The target is a type II toxin-antitoxin system PemK/MazF family toxin from Streptosporangiales.

Target sequence: MPHPSDPPKRGEIYWVDHNPARGSEQAGMRPGVIISRDSFNSRMRVVVVATMTSQVKPSLTKVAVMLPRNQPLKKEGQILSFQIMTIDKARLGGYMGCLDKNQIEDLKESLRFVWDL

Starting sequence of the 76-residue minibinder: SDDLDAKLEAMAKNMMNINVLEYFTPEQRKELNEKFKKVKEEYEKAKKKDKEARKEFYKAVRDFVKVYLKTVFDDD

Computed backbone of the complex, before any changes:
């Protein structure tokens, strides 16, 4: 099944609606990866995501996670471990793919580094 | 920069979502509230472009996010 999980699970990547009706935040759709734990995602109306970018900056090393092309997205990109947000599940747009287990571990390491976990 | 400071403060505000706080215990909410108050206090000081106040603001944000993520992210 290529469909997203219900409830959404950690490592799944979605287009995220930053729509300004909720304030003066960034406008438009941006990719985000779910970082909140599965027990949170199953129980709550919200999820926590980290922002992704296709504007790769190799110097970011420990504060970002490099994603090669086709693993899982068509274009290479980075997860920005220092840019997180809580969003209502209703703001999750189209499912884009899911991280593999090694990439989830890389994400966990980066988040622990950035936030002193 | 002033733009980064405002973004970090906005991020902390976003994380104080009522729908998230239901997941926290009363003790965890108390600690989170204390850290968030510190973020707001240090943000107001950082607006004055004091280099030391900006360092304290970033530390306050990190301390706040650490408490938050230990609960919503960390499986341990």
């Amino acid at each position: 099944m290529p469909h997203p999980s219900d409830p959404p699970k950690r490592g799944e990547i979605y287009w995220v609606d930053h729509n300004p009706a909720r304030g003066s935040e960034q406008a438009g759709m941006r990719p985000g990866v779910i970082i909140s734990r599965d027990s949170f995602n199953s129980r709550m109306r919200v999820v926590v995501v980290a922002t992704m970018t296709s504007q790769v900056k190799p110097s970011l090393t420990k504060v970002a996670v490099m994603l090669p092309r086709n693993q899982p997205l068509k274009k290479e990109g980075q997860i920005l471990s220092f840019q997180i947000m809580t969003i209502d599940k209703a703001r999750l747009g189209g499912y884009m793919g899911c991280l593999d287990k090694n990439q989830i571990e890389d994400l966990k390491e980066s988040l622990r580094f950035v936030w002193d976990l | 920069s002033d733009d980064l400071d405002a973004k970090l403060e906005a991020m902390a505000k976003n994380m104080m979502n009522i729908n998230v706080l239901e997941y926290f215990t009363p003790e965890q909410r108390k600690e989170l509230n204390e850290k968030f108050k510190k973020v707001k206090e240090e943000y107001e000081k950082a607006k004055k472009k004091d280099k030391e106040a900006r360092k304290e603001f970033y530390k306050a944000v990190r301390d706040f996010v650490k408490v938050y993520l230990k609960t919503v992210f960390d499986d341990d």

All structures and binding effects described here are computed predictions, not measurements.

The first design puts methionine in place of Arg62 and phenylalanine in place of Leu69, both in the binder's fourth helix. Predicted affinity falls sharply. Met62 still rests against the target's Trp115 and adds Asp116. Leu69 fits among the target's Ile84, Trp115 and Leu117, whereas Phe69 trades the first two for Leu111, and the binder's neighbouring Tyr68 loses the target's Val48. The ring may be too bulky for this site, although either replacement could contribute. The starting sequence remains the parent sequence, on which the next design is built.

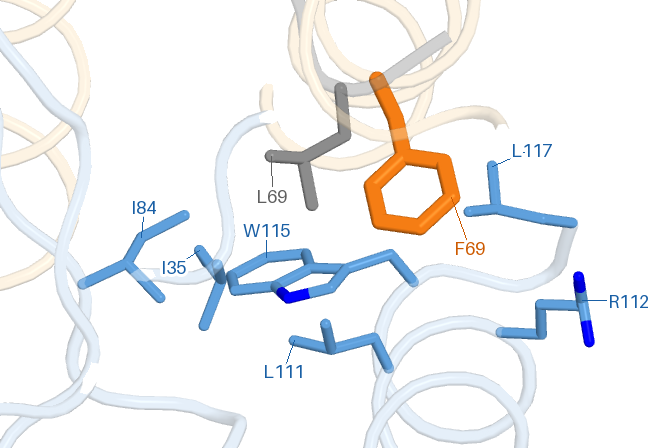
Phenylalanine (orange) in place of Leu69 (gray), with target residues in blue, including Ile84, Leu111, Trp115 and Leu117. Only one of the repeated predictions is pictured each time, with dashes for its possible hydrogen bonds; the text counts only contacts that most of the models share.

The second design has isoleucine in place of both Val20, in helix 2, and Arg62, with serine in place of Asp75 in the tail after helix 4. The modelled interface is about as strong as before. Ile20 keeps the target's Phe40 and exchanges Thr86 for Val46, while Ile62 still meets Trp115. Ser75 gives up salt bridges to the target's Arg10 and Lys108 and lies against Arg37. Those bridges seem dispensable, unless new hydrogen bonds to Arg37 from the binder's Tyr23 and Thr71 compensate. The parent sequence is unchanged.

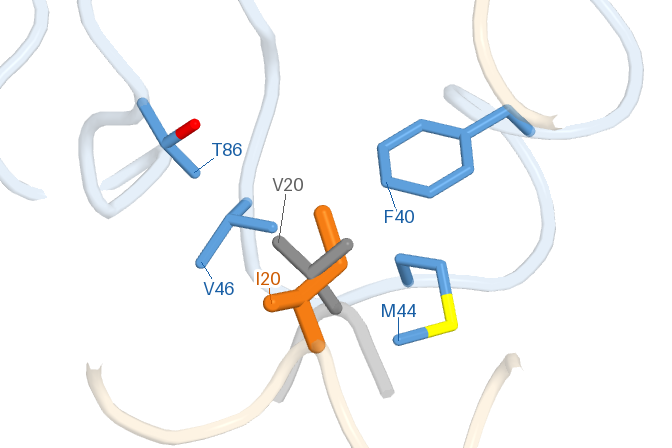
Isoleucine in place of Val20, with the target's Phe40, Met44, Val46 and Thr86.

Grafting phenylalanine in place of Tyr23, in helix 2, and glutamate in place of Asp74, in the tail, improves the predicted grip. Without the hydroxyl, residue 23 loses its hydrogen bond to the target's Ser39, but it retains Phe40 and Met44 and adds Arg37. Glu74 preserves both the backbone hydrogen bond to the target's Arg37 and the salt bridge to Arg112, and the binder's Thr71 gains a backbone bond to Arg37. A better fit around that arginine may be responsible, though neither replacement can be credited alone. Both enter the parent sequence.

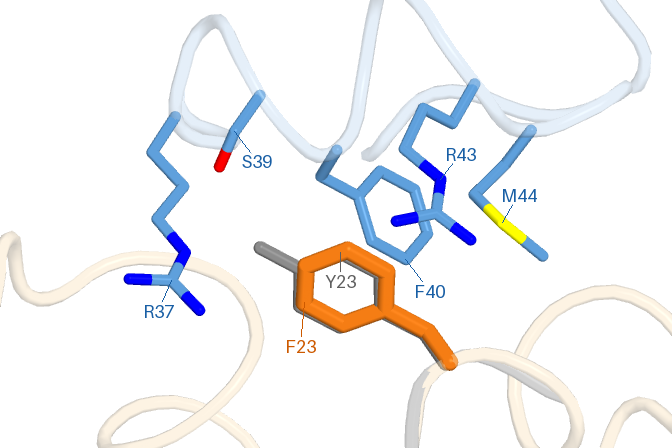
Phenylalanine in place of Tyr23, with the target's Arg37, Ser39, Phe40 and Met44.

The next design carries aspartate in place of Asn14 in helix 1, glutamate in place of Thr71 in helix 4, and tyrosine in place of the terminal Asp76. Binding is expected to weaken greatly. Asn14 lies against the target's Met85 and Thr86 and hydrogen-bonds to the Thr86 backbone. Asp14 instead pairs with the target's Arg22, and the binder shifts, plausibly because a carboxylate cannot donate a hydrogen bond as an amide can. Glu71 keeps its backbone bond, but Tyr76 forfeits a salt bridge to the target's Arg37. None is retained.

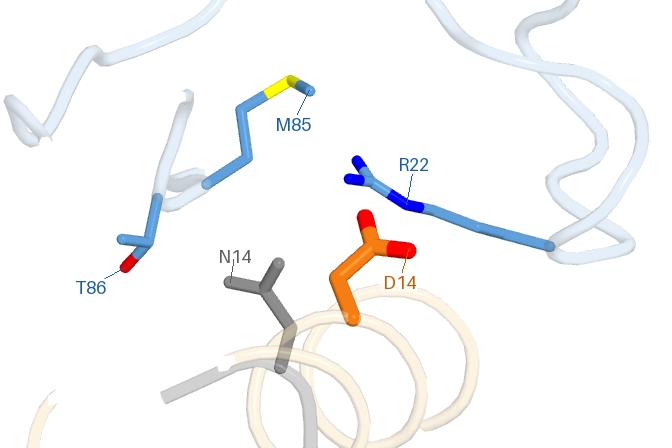
Aspartate in place of Asn14, with the target's Arg22, Met85 and Thr86.

With proline in place of Phe23 and lysine in place of Leu69, the binder likely binds far more loosely. No reliable arrangement of the complex emerges, so the explanation rests on the old contacts. Proline removes the ring covering the target's Phe40 and Met44 and may distort helix 2, while lysine brings a charge to the nonpolar patch at the target's Ile84, Trp115 and Leu117. Both are discarded.

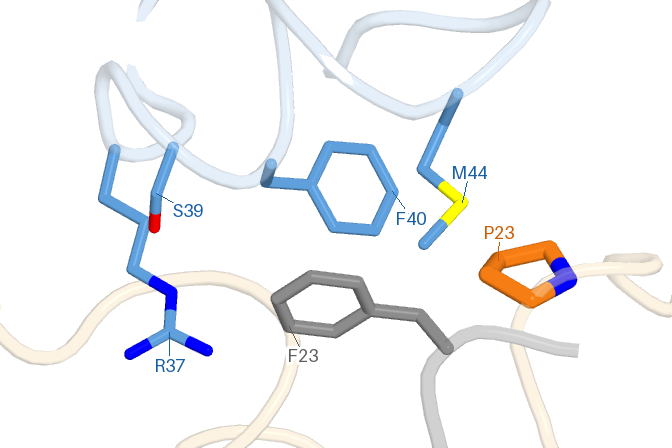
Proline in place of Phe23, with the target's Arg37, Ser39, Phe40 and Met44.

For aspartate in place of Asn19, in helix 2, together with leucine in place of Lys66, in helix 4, predicted affinity goes down. Lys66 makes a salt bridge to the target's Asp116 and a hydrogen bond to its backbone; leucine can make neither and keeps only the contact with Leu117. Asp19 still touches the target's Val46 but sits close to the like charge of Asp88. Lost attraction and added repulsion may both count, and the parent sequence stands.

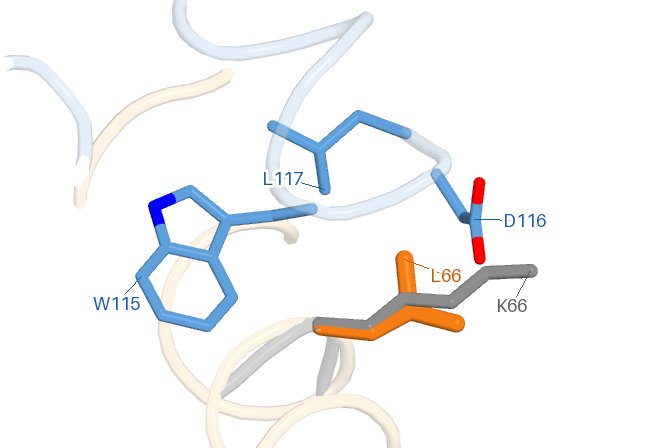
Leucine in place of Lys66, with the target's Trp115, Asp116 and Leu117.

Under glutamine in place of Asn14, serine in place of Lys66 and tryptophan in place of Leu69, the computed interface becomes much weaker. Gln14 bonds to the target's backbone at Ile84 instead of Thr86, and Ser66 loses Asp116 and only grazes Leu117. Trp69 behaves like Phe69, leaving the target's Ile84 and Trp115 for Leu111, again at the expense of the contact between the binder's Tyr68 and the target's Val48. The repetition suggests that aromatic rings fit poorly here. The design is set aside.

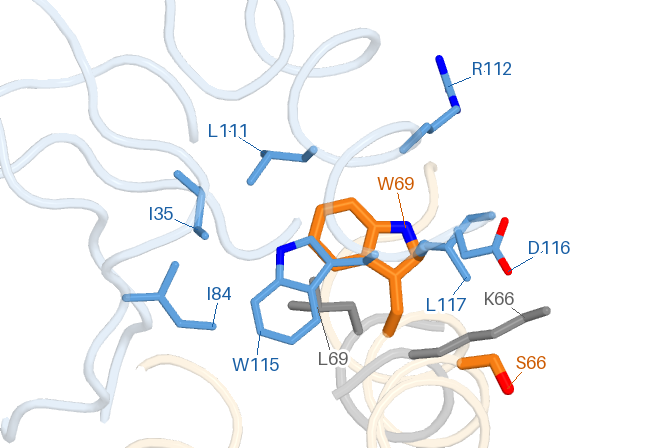
Tryptophan in place of Leu69 and serine in place of Lys66, with the target's Ile84, Leu111, Trp115, Asp116 and Leu117.

Introducing lysine in place of Phe23, tyrosine in place of Thr71 and glutamate in place of Val72, in helix 4, greatly loosens the predicted grip. The position of the binder is too uncertain for new contacts to be read. In the parent sequence, Phe23 and Val72 both lie against the target's Phe40, so this design probably replaces two nonpolar partners of that ring with ill-suited charges. Tyr71 cannot be judged separately, and nothing carries forward.

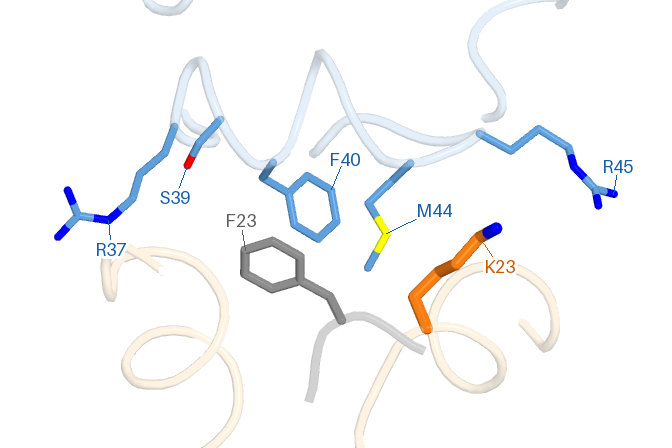
Lysine in place of Phe23, with the target's Arg37, Phe40, Met44 and Arg45.

Tyrosine in place of both Glu74 and Asp75 is expected to weaken binding. These acidic tail residues form salt bridges with a basic patch on the target, Glu74 with Arg112 and Asp75 with Arg10 and Lys108. Tyr74 finds no lasting partner, and Tyr75 merely brushes the target's Arg37. Since an earlier design tolerates serine at 75, the cost may come from losing both charges, from losing Glu74 in particular, or from the added bulk. The parent sequence keeps both acids.

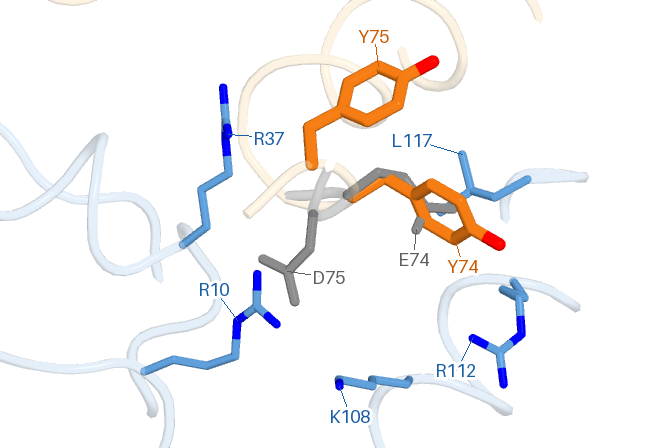
Tyrosines in place of Glu74 and Asp75, with the target's Arg10, Arg37, Lys108 and Arg112.

With histidine in place of Val20 and tyrosine in place of Phe23, the binder likely binds much as before. His20, like Ile20, touches the target's Phe40 and Val46 and leaves Thr86. Tyr23 restores the hydrogen bond to the target's Ser39 and exchanges Arg37 for Arg43. Nearby, the binder's Asn17 and Asn19 lose the target's Thr86 and Val46, but its Ile18 picks up both. The contacts appear to be redistributed without net gain, and the parent sequence stays.

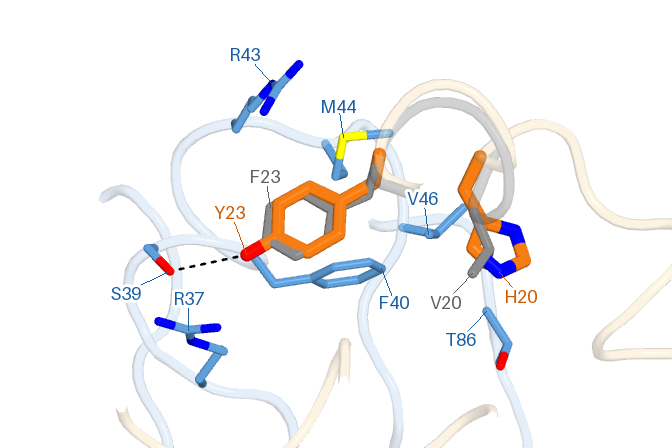
Histidine in place of Val20 and tyrosine in place of Phe23, with the target's Ser39, Phe40, Arg43, Met44, Val46 and Thr86.

Predicted affinity for a design with tryptophan in place of Val65, in helix 4, and lysine in place of Asp75 drops steeply. Trp65 keeps the target's Trp115 and reaches Ile84, but the binder's Met15 loses Ile84, and its Asn17 and Asn19 also lose contact. The large ring may crowd out its neighbours. Lys75 has no stable partner and reverses the charge that paired with the target's Arg10 and Lys108. Neither is kept.

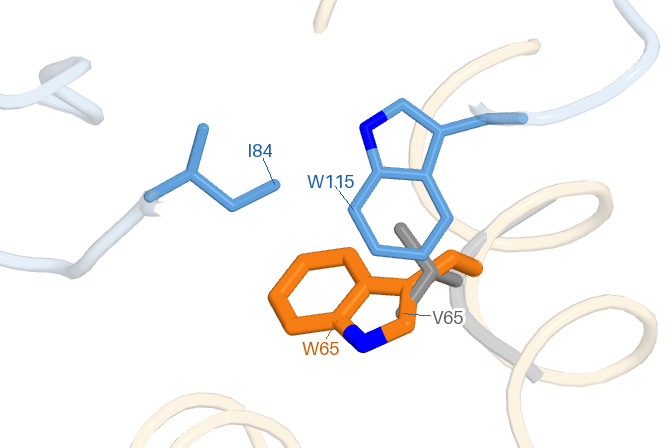
Tryptophan in place of Val65, with the target's Ile84 and Trp115.

Under threonine in place of Val72 and asparagine in place of Asp76, the modelled interface is neither clearly stronger nor weaker. Threonine has nearly the shape of valine, and it preserves both the packing against the target's Phe40 and the backbone-to-backbone hydrogen bond with Arg37. Asn76 reduces the salt bridge with that arginine to a glancing contact, which suggests that the terminal charge contributes little. The parent sequence does not change.

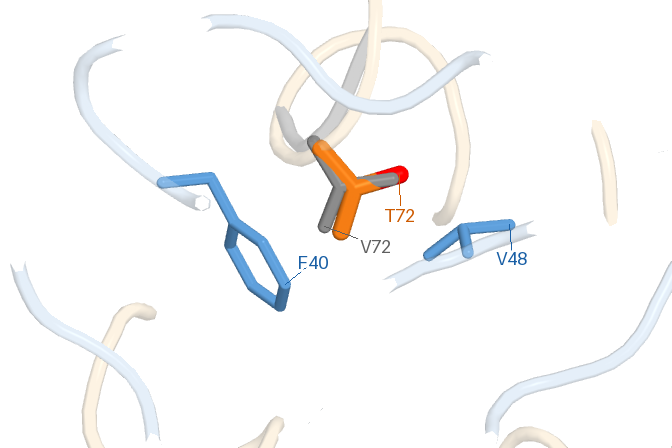
Threonine in place of Val72, with the target's Phe40 and Val48.

At the end of helix 4, isoleucine in place of Thr71, serine in place of Val72 and valine in place of Phe73 loosen the predicted grip. All three keep their backbone hydrogen bonds, and Ser72 still touches the target's Phe40. Phe73, however, spans the target's Arg10, Ile35, Lys108, Leu111 and Leu117, whereas Val73 packs against Ile35 alone. An underfilled pocket is a likely cause, though the binder's Asn14, Asn17 and Asn19 also lose contacts. The replacements are dropped.

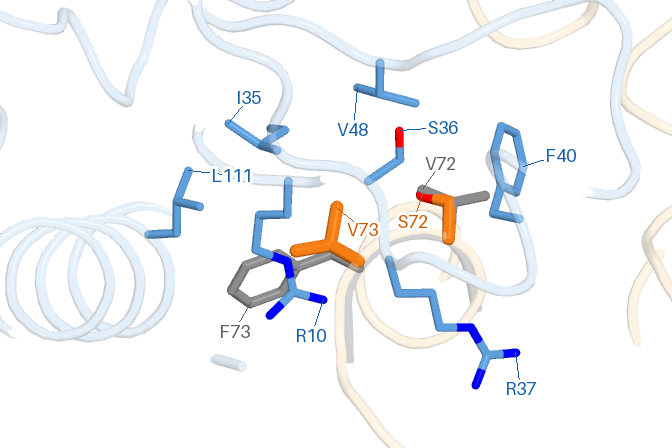
Valine in place of Phe73 and serine in place of Val72, with the target's Arg10, Ile35, Arg37, Phe40 and Leu111.

Leucine in place of Asn14, tyrosine in place of Asn19 and serine in place of Asp76 are together expected to weaken binding. Tyr19 keeps the target's Val46 and adds packing and a hydrogen bond with Arg45, while Ser76 exchanges the salt bridge to Arg37 for a hydrogen bond. Leu14 has no polar group to bond with the target's Thr86 backbone and scarcely reaches that residue. This loss may outweigh what Tyr19 adds, and the parent sequence is retained.

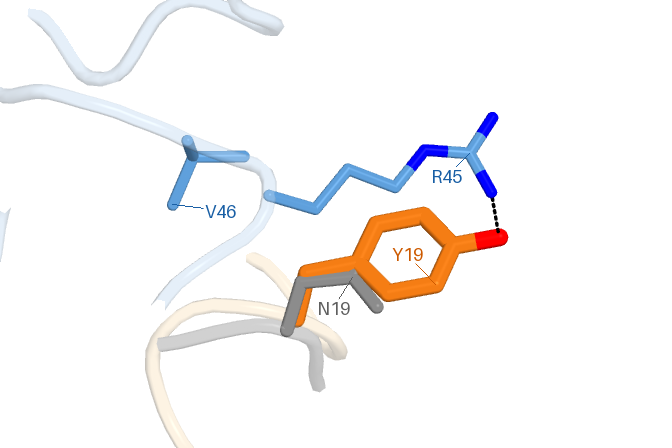
Tyrosine in place of Asn19, with the target's Arg45 and Val46.

With phenylalanine in place of Glu22, in helix 2, and aspartate in place of Phe73, the binder likely binds much more loosely. Glu22 only skims the target's Met44, and Phe22 makes no consistent contact. Asp73 forms a salt bridge with the target's Arg10 but surrenders the ring's packing and the backbone hydrogen bond, and the binder's Glu74 loses the target's Arg112. An ion pair seems a poor substitute for a filled pocket. Neither replacement is adopted.

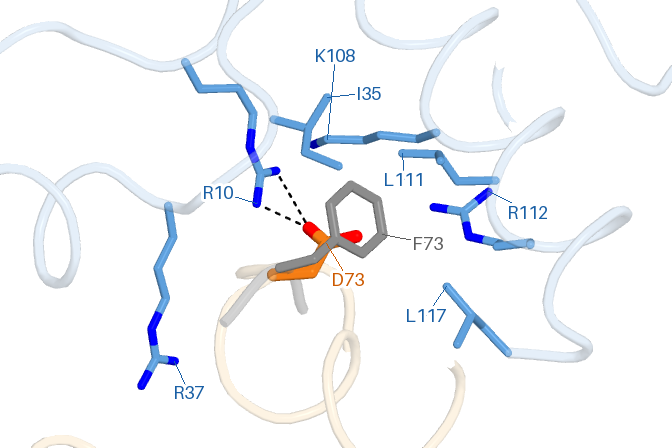
Aspartate in place of Phe73, with the target's Arg10, Ile35, Lys108, Leu111, Arg112 and Leu117.

When aspartate in place of Phe73 is paired instead with tyrosine in place of Phe23, predicted affinity goes down. Asp73 again leaves the pocket empty, but it now holds the target's Arg10 by both a salt bridge and a backbone bond, and the binder's Glu74 keeps its partner, which may explain the milder decline. Tyr23 hydrogen-bonds to the target's Arg37 and still covers Phe40 and Met44. Because tyrosine is tolerated there in another design, Asp73 is the likelier liability. The parent sequence stands.

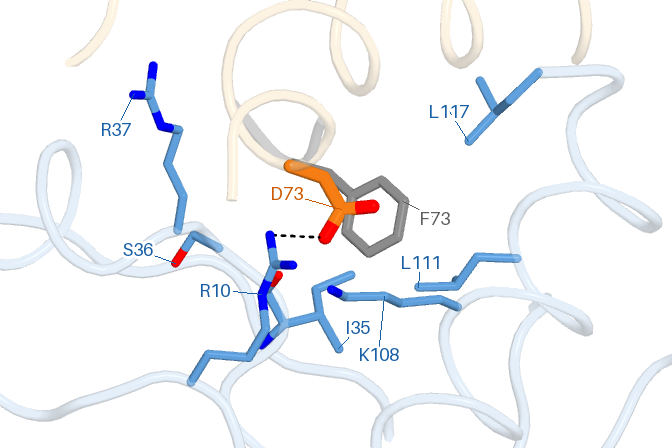
Aspartate in place of Phe73, with the target's Arg10, Ile35, Arg37, Leu111 and Leu117.

Under threonine in place of Asn14, asparagine in place of Val72 and methionine in place of Glu74, the computed interface weakens greatly. Thr14 loses its hold on the target's Met85 and Thr86, while Asn72 keeps the contacts of valine. Met74 lies against the target's Lys108 and Arg112 but makes neither the salt bridge nor the backbone bond of glutamate. Losing polar anchors at two separate sites probably accounts for the result, and none of the three is kept.

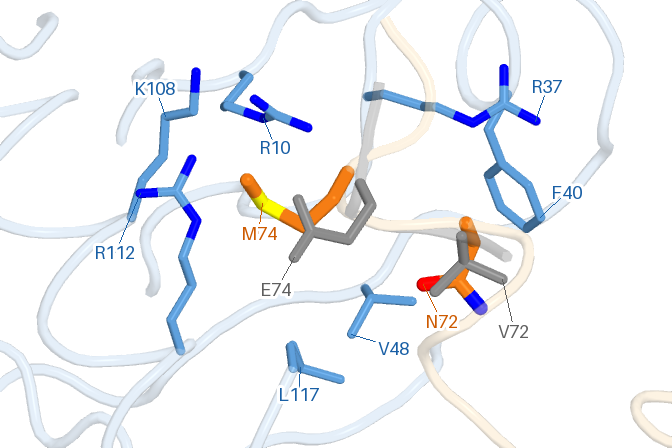
Asparagine in place of Val72 and methionine in place of Glu74, with the target's Arg37, Phe40, Lys108 and Arg112.

Grafting threonine in place of Val61 and isoleucine in place of Lys70, both in helix 4, loosens the predicted grip. Val61 packs against the target's Trp115, but the more polar Thr61 hardly meets it. Residue 70 is only marginally in contact with the target's Leu117 in either form. Poorer nonpolar cover of Trp115 may contribute, although such small changes do not fully explain the outcome. The parent sequence is unchanged.

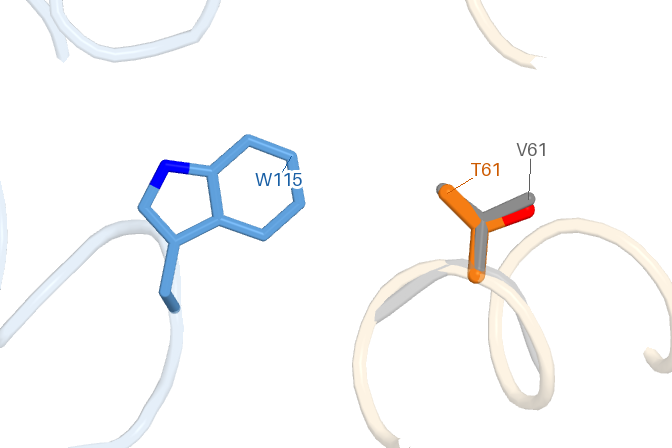
Threonine in place of Val61, with the target's Trp115.

Alanine in place of Val20, combined with threonine in place of Val72 and asparagine in place of Asp76, is expected to strengthen binding. Thr72 and Asn76 behave as they do in the design carrying only that pair, which is neutral, so the gain points to Ala20 in this background. Alanine keeps the target's Phe40 and gives up Thr86, while the binder's Asn19 gains Arg45. The smaller side chain may let helix 2 settle more comfortably, though the contacts do not establish this. All three enter the parent sequence.

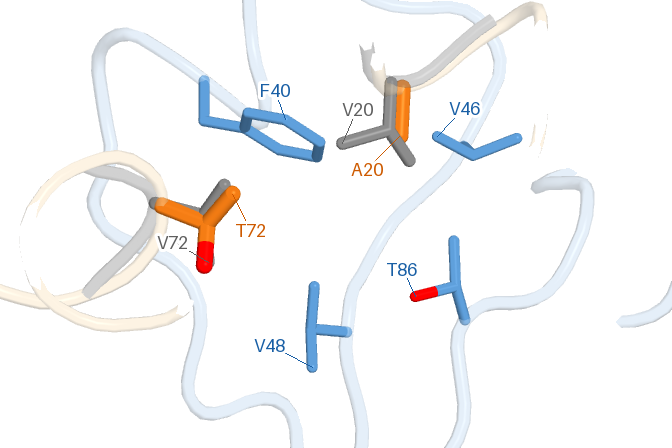
Alanine in place of Val20 and threonine in place of Val72, with the target's Phe40, Val46, Val48 and Thr86.

This design is the best overall, with a confidently modelled interface and stronger predicted binding than the starting sequence. It carries the replacements Ala20, Phe23, Thr72, Glu74 and Asn76.

Final sequence: SDDLDAKLEAMAKNMMNINALEFFTPEQRKELNEKFKKVKEEYEKAKKKDKEARKEFYKAVRDFVKVYLKTTFEDN

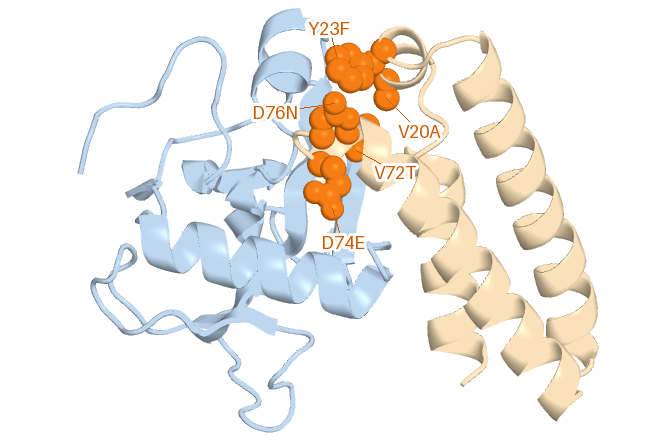
The whole final complex, with the target in pale blue, the binder in pale orange and side chains that differ from the start as orange spheres.

Since replacements are made in groups, most preferences are inferred from recurring patterns. The predictions favor a binder that covers three largely nonpolar sites. The target's Ile84, Trp115 and Leu117 suit aliphatic side chains of moderate size, supplied by the binder's Met11, Met15, Val65 and Leu69, with Val61 nearby. The pocket at the target's Ile35 and Leu111 suits the large ring of Phe73. The surface at the target's Phe40 and Met44 suits an aromatic residue at binder position 23, alongside alanine at 20 and valine or threonine at 72.

Around these sites, the predictions favor the binder's Asn14 bonding to the target's Thr86 backbone, Lys66 paired with the target's Asp116, and an acid at 74 facing the target's Arg112. Tyr68 keeps its hydrogen bond to the target's Thr86, and the binder's backbone from 71 to 74 engages the target's Arg10 and Arg37. Positions 62, 75 and 76 appear more forgiving. The models argue against bulky rings at binder positions 65 and 69, small residues at 73, proline at 23, charges against the nonpolar sites, an acid at 19 near the target's Asp88, and a tail that loses its acids at both 74 and 75 or turns positive beside the target's basic patch.